Researcher: The target is MafB from Ligilactobacillus, possibly just one domain of it: MDEFQDLKYNDVERYKELKDRVVWSEAKFPSEKSLNGHFEKHAKEFVQSMTKEDYQKAAASLLSQPVDDATVGYETEEGRRVRYDKKNNIMAIGNCTTSGKIRINTMLRPEKGEEYYNENYDRDYNG

The starting design is a 63-residue minibinder: MTQREFLASQLRPKVILNGDTPPNLDEFARREGISLETLKEIVEELAKSDPQFREFYELAKRQ

A model of the two together, with the target as the first chain:
Amino acid sequence: MDEFQDLKYNDVERYKELKDRVVWSEAKFPSEKSLNGHFEKHAKEFVQSMTKEDYQKAAASLLSQPVDDATVGYETEEGRRVRYDKKNNIMAIGNCTTSGKIRINTMLRPEKGEEYYNENYDRDYNG
Amino acid sequence: MTQREFLASQLRPKVILNGDTPPNLDEFARREGISLETLKEIVEELAKSDPQFREFYELAKRQ
Repeated sequence: MDEFQDLKYNDVERYKELKDRVVWSEAKFPSEKSLNGHFEKHAKEFVQSMTKEDYQKAAASLLSQPVDDATVGYETEEGRRVRYDKKNNIMAIGNCTTSGKIRINTMLRPEKGEEYYNENYDRDYNG
Repeated sequence: MTQREFLASQLRPKVILNGDTPPNLDEFARREGISLETLKEIVEELAKSDPQFREFYELAKRQ
């Protein structure tokens, strides 16, 4: 955070980018019930010893990733955020309210791989 | 949060998520804009303080 404050004066755009990453890296599911439900549904797609807390932290980490060739994604005007890790076939979905409150919706390993991401993109922008 | 704390928080899930598959440390370092040497220091610190991370990381190193 201290290093973060120095950027505020020297490079506003980089400050905004790092702030976005830090904020999303701390994201949580909206409730314990939501976390439990999605973890129970998707846990078998990941390593057997992964805890519910690790599942949540992993989703937040993916949602915090910048978009590049390896991690694709988008944000809608309604606040929906999607990130898809192409190499590992992991997709995370979150949402940001108009007041800036962020939430994790889910994380999964889609059976269709990148096609599932493309379907979500098409639905969000064309559907 | 410091840069090193942030990087540790980003590294940990990559190790835990894919337990049997070693993380590509070179790729992680390049994406985050740090040296591999700096990343190895972060890995060592995390392994000292986090038993679950240490267990998974040691397992991955056997590859």

How does it sit on the target?

Modeller: It has no placement that can be trusted. All structures and binding outcomes here are computed, with no experiment behind them.

Researcher: Does the binder swap E32N favour binding or disfavour it?

Modeller: It is predicted to disfavour it. Helix 2 loses a negative charge, but neither version docks reliably, so contacts can't explain why. The start remains the parent sequence, the best so far, on which each mutant is built.

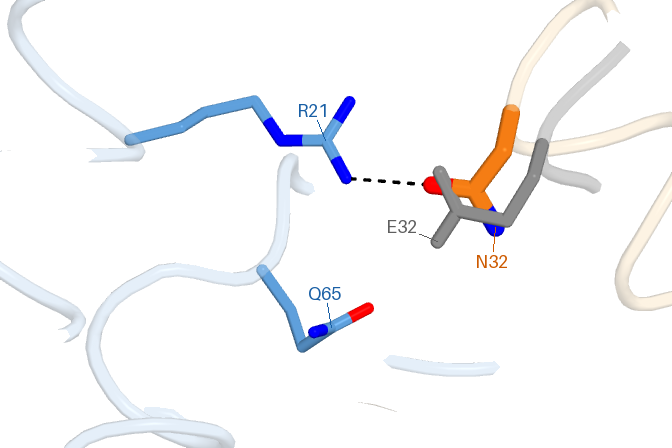
E32N near target R21 and Q65, with the old side chain gray, the new one orange and target residues blue. Only one of the repeated predictions is pictured each time, with dashes for its possible hydrogen bonds; the text counts only contacts that most of the models share.

Researcher: Does Q3L improve recognition of the target?

Modeller: Yes, predicted recognition improves, and the swap is kept. The binder now has a definite placement, with L3 in helix 1 against target E3 and F4. Nonpolar leucine probably suits that aromatic ring better than glutamine does.

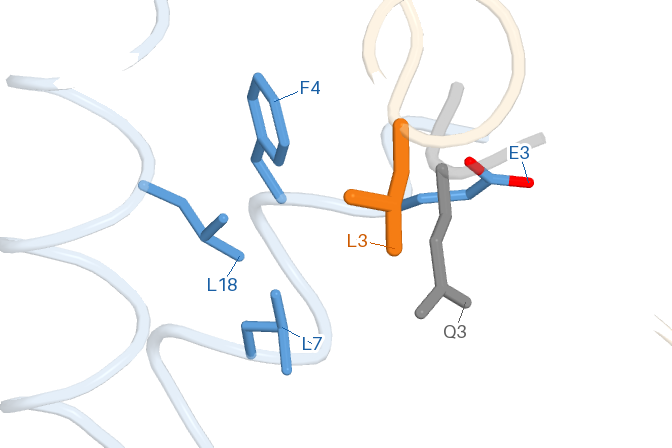
Q3L with target E3, F4, L7 and L18.

Researcher: Does L17F give the target a stronger partner than the parent sequence?

Modeller: No, a weaker one is predicted. In helix 1, L17 nestles against target F46, M50, A58 and I90. With phenylalanine the docking becomes uncertain, suggesting that the larger, rigid ring fits this hydrophobic patch poorly.

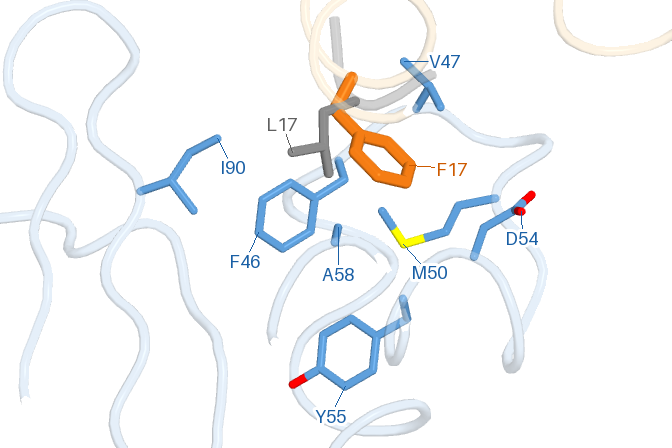
L17F among target residues including F46, M50, A58 and I90.

Researcher: Is the effect of Q52K on affinity positive, negative or null?

Modeller: Positive, as modelled, so it carries forward. In helix 4, Q52 hydrogen-bonds to target D54. Lysine makes a salt bridge there and a hydrogen bond to the backbone of target S49. Pairing opposite charges plausibly supplies the gain.

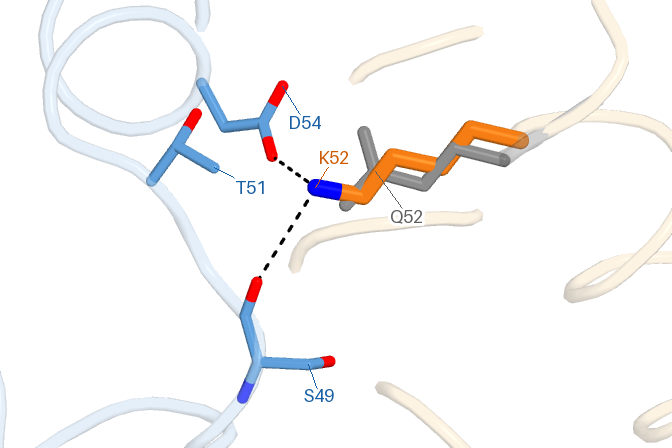
Q52K with target S49, T51 and D54.

Researcher: Would I regret ordering S9F+P13M+K14Y, binding-wise?

Modeller: No, predicted binding improves, and all three helix 1 swaps stay. S9 only grazes target S61, whereas F9 lies against target S25, K57 and S61. M13 keeps proline's contacts with target A58 and S61 and adds K57. Neither residue at binder position 14 makes lasting contact. Elsewhere, binder Q10 stops resting on target S61, and binder R31 loses its salt bridge to target D68. More buried surface and a steadier helix without proline may outweigh that, though no single swap can be credited.

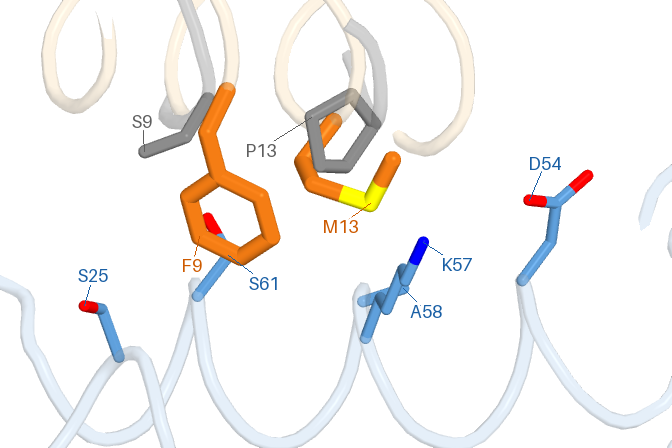
P13M and S9F with target S25, D54, K57, A58 and S61.

Researcher: Does L17S+R31T make this a weaker binder?

Modeller: Yes, far weaker in the prediction, with no reliable placement. In the parent sequence, L17 contacts target A58, I90 and M107, while R31 in helix 2 only brushes target Q65 and D68. Small, polar serine probably leaves the hydrophobic patch uncovered, but R31T may contribute.

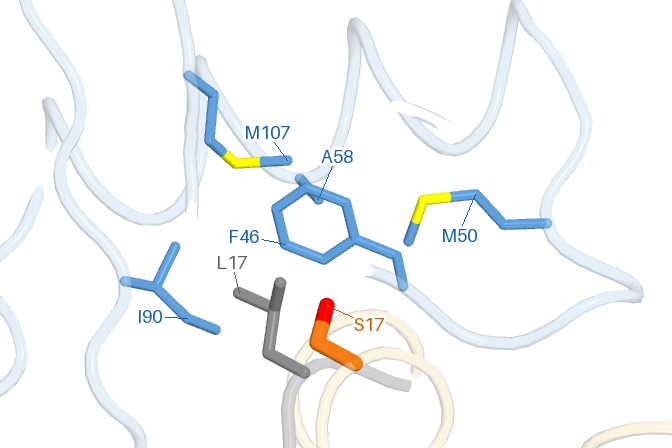
L17S with target F46, M50, A58, I90 and M107.

Researcher: Does L3V+F56K favour binding or disfavour it?

Modeller: It disfavours predicted binding. V3 still meets target E3 and F4. In helix 4, F56 skims target V47 and S49, and K56 skims only V47. Binder F6 gains contact with target L18, while binder N18 loses its hydrogen bond to target N88. Both swaps reduce hydrophobic bulk, but these small contact changes don't settle the cause.

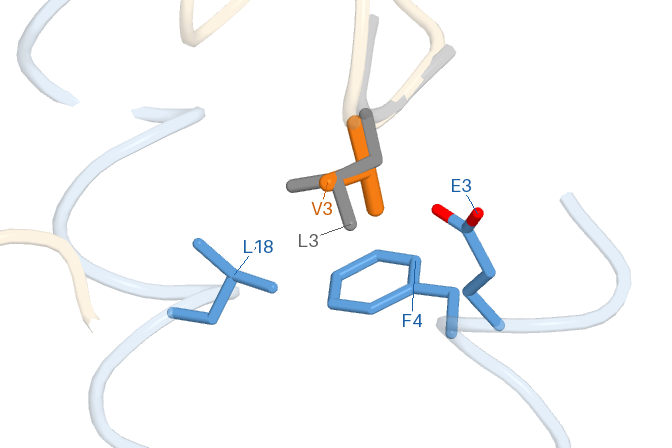
L3V with target E3, F4 and L18.

Researcher: Does F6L+F9G+P22K improve recognition?

Modeller: No, computed recognition worsens sharply, and the mutant has no dependable position. On helix 1 of the parent sequence, F6 covers target R21, V22 and S25, and F9 covers target S25, K57 and S61. The binder's loop residue P22 has no persistent contact. Losing both rings could remove much of the packing, and glycine may loosen the helix, but the effects aren't separated.

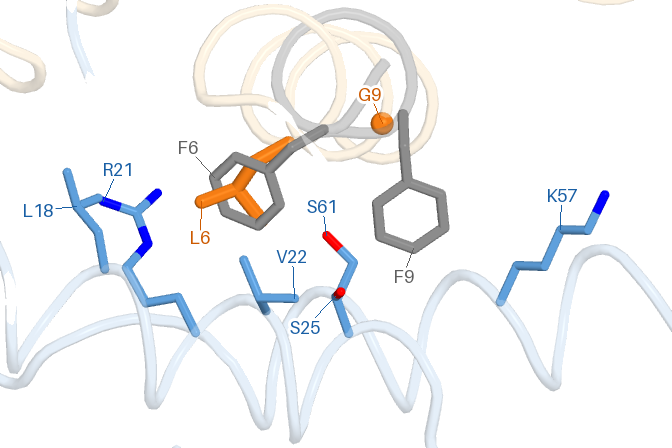
F6L and F9G with target L18, R21, V22, S25, K57 and S61.

Researcher: On the present parent sequence, does E32N give the target a stronger partner?

Modeller: No, a weaker one is expected. E32 has a salt bridge with target R21 and a backbone hydrogen bond to target R14, whereas neutral N32 just hydrogen-bonds to R21. Binder R31 regains its bridge to target D68, but binder K52 loses its bond to target S49. The shorter, uncharged side chain may hold this region less well.

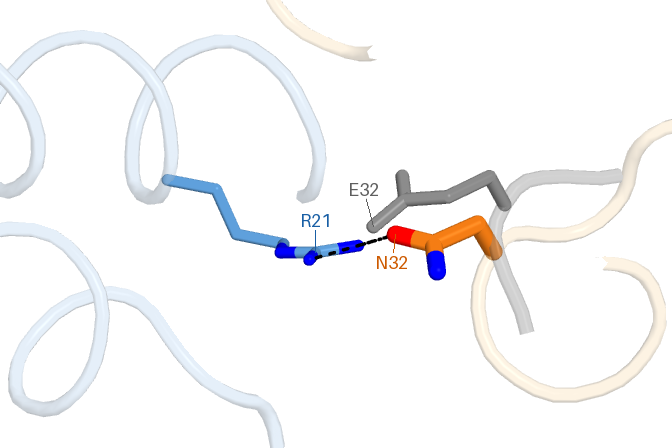
E32N with target R21.

Researcher: Is the effect of K52R on affinity positive, negative or null?

Modeller: About null, as predicted, so lysine stays. Arginine keeps the salt bridge with target D54 but gives up the packing and hydrogen bond at target S49. Binder R12 also loses its bridge to D54. Positive charge at position 52 seems to matter more than exact shape.

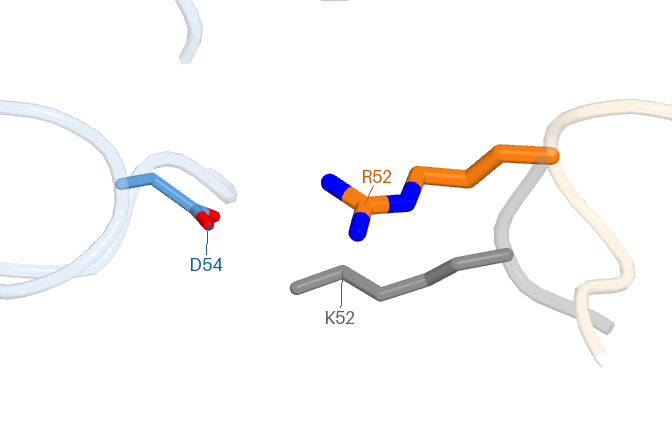
K52R with target D54, the old binder overlaid on the new pose.

Researcher: Is F6V+E32W something I'd regret ordering?

Modeller: Probably, as predicted binding gets much worse. Of F6's target partners, valine keeps only V22. W32 leans on target R21 without the salt bridge or the bond to target R14. Binder M1 gains contacts with target S25 and E26, and binder Q10 with S25. However, binder L3, R12 and K52 lose their respective interactions with target E3, D54 and the S49 backbone. Reduced packing and lost charge pairing may both count.

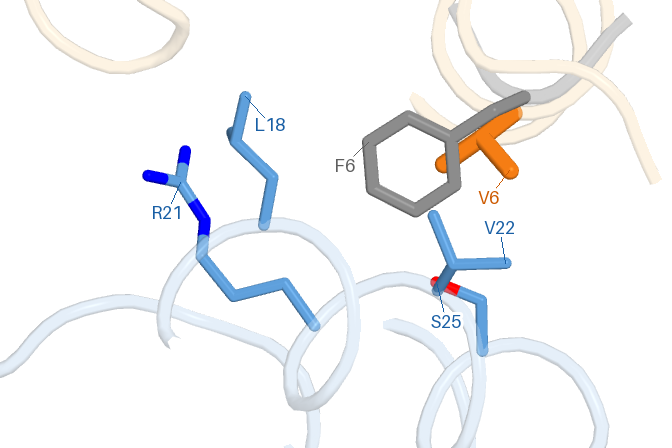
F6V with target L18, R21, V22 and S25.

Researcher: Does F9W+F56S weaken the binder?

Modeller: Yes, it is modelled as far weaker, with its placement unresolved. Tryptophan may be too bulky where F9 fits against target S25, K57 and S61. F56 has only glancing contact with target V47 and S49, but serine there could also disturb the binder's fold.

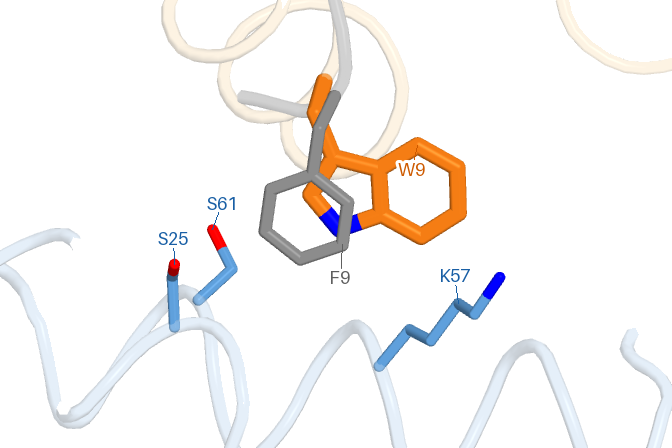
F9W with target S25, K57 and S61.

Researcher: Does M13R+E32Q favour binding or disfavour it?

Modeller: It strongly disfavours predicted binding, and no convincing arrangement remains. M13 lies against target K57, A58 and S61, where arginine might be repelled by the lysine. Glutamine also removes the charge that pairs E32 with target R21, so either swap could be responsible.

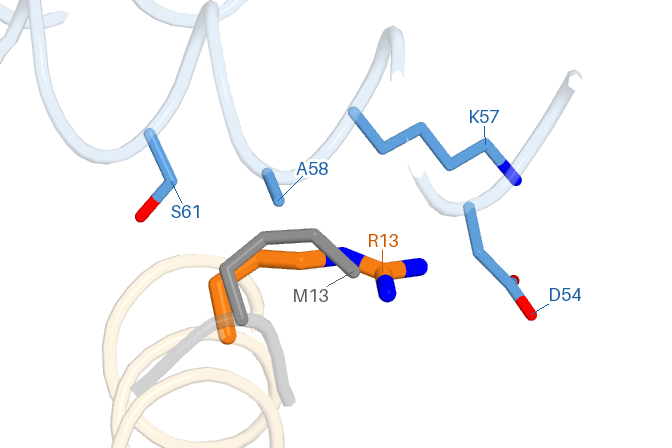
M13R with target D54, K57, A58 and S61.

Researcher: Does I16N improve recognition?

Modeller: No, predicted recognition is far worse, and the docking is uncertain. I16 in helix 1 only lightly meets target V47, M50 and D54, which hardly explains so large a loss. Asparagine may destabilise the helix or its hydrophobic face.

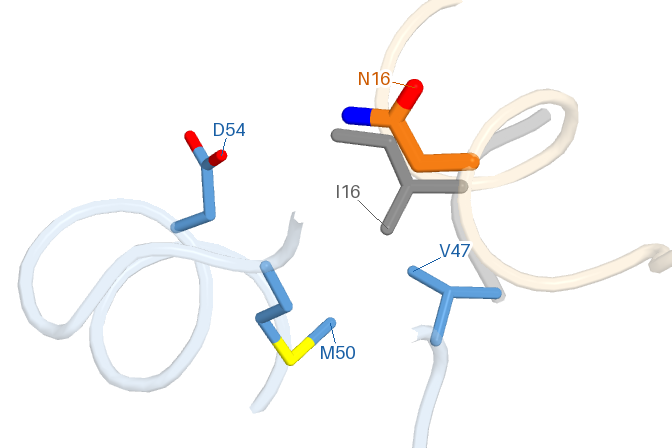
I16N with target V47, M50 and D54.

Researcher: Does E32Q+K48R+F56Y give the target a stronger partner?

Modeller: No, a roughly equivalent one is predicted, so the parent sequence stands. Q32 trades the target R21 salt bridge and R14 bond for hydrogen bonds to target R21 and Q65. Y56 settles onto target V47 and hydrogen-bonds to S49, while binder position 48, in helix 3, has no stable contact either way. Binder R31 gains a bridge to target D68, and binder K52 loses its bond to target S49. Gains may offset losses. Since Q32 is tolerated here, M13R looks the likelier cause of its mutant's drop.

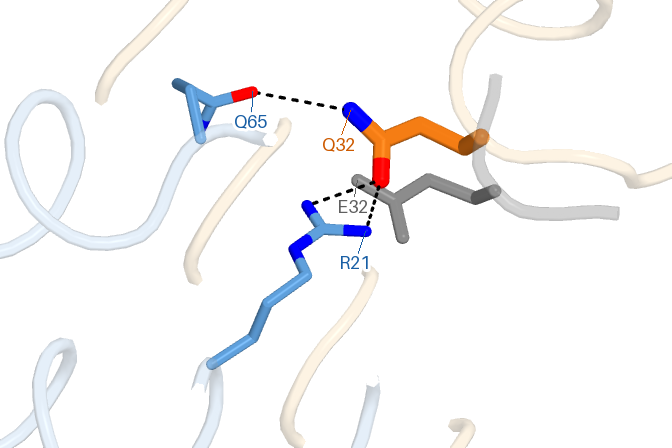
E32Q with target R21 and Q65.

Researcher: Does L7F+T21K make this a weaker binder?

Modeller: No, a stronger one is predicted, and both swaps are kept. Binder L7 in helix 1 has no regular partner, whereas F7 reaches target F4 and L18. In a binder loop, T21 grazes target K87 and N88, and K21 only K87. Binder L3 shifts from target E3 to Y15 and L18, keeping F4. The backbone of binder M1 gains a hydrogen bond to target E26, while binder N18 loses its bond to target N88. A larger hydrophobic cluster is a plausible explanation, though neither swap is tested alone.

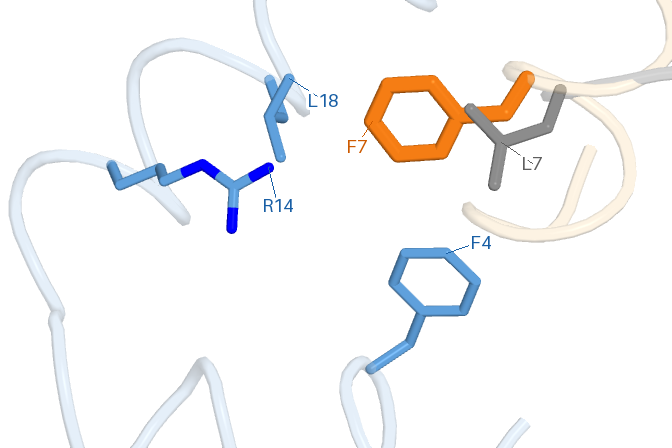
L7F with target F4, R14 and L18.

Researcher: Which design is best overall?

Modeller: The one carrying Q3L+L7F+S9F+P13M+K14Y+T21K+Q52K, with a confidently modelled interface and far better predicted binding than the start: MTLREFFAFQLRMYVILNGDKPPNLDEFARREGISLETLKEIVEELAKSDPKFREFYELAKRQ

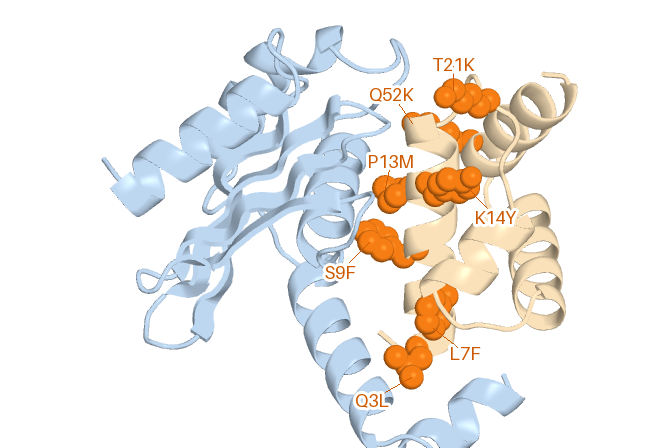
The final complex, with the target pale blue, the binder pale orange and side chains that differ from the start as orange spheres.

Researcher: What does this target want from a binder?

Modeller: The predictions favour a hydrophobic face on helix 1. That means L3 and F7 against target F4 and L18, F6 over target R21, V22 and S25, F9 and M13 beside target K57 and S61, and L17 against target F46, A58 and I90. Around that face they favour complementary charges: lysine or arginine at binder position 52 for target D54, and glutamate at 32 for target R21, although glutamine is tolerated in one combination.

In the binder, they argue against phenylalanine at 17 and asparagine at 16 or 32. Less certainly, because the swaps come in combinations, they also discourage smaller side chains at 3 and 6, glycine or tryptophan at 9, arginine at 13, serine at 17, tryptophan at 32, and lysine or serine at 56.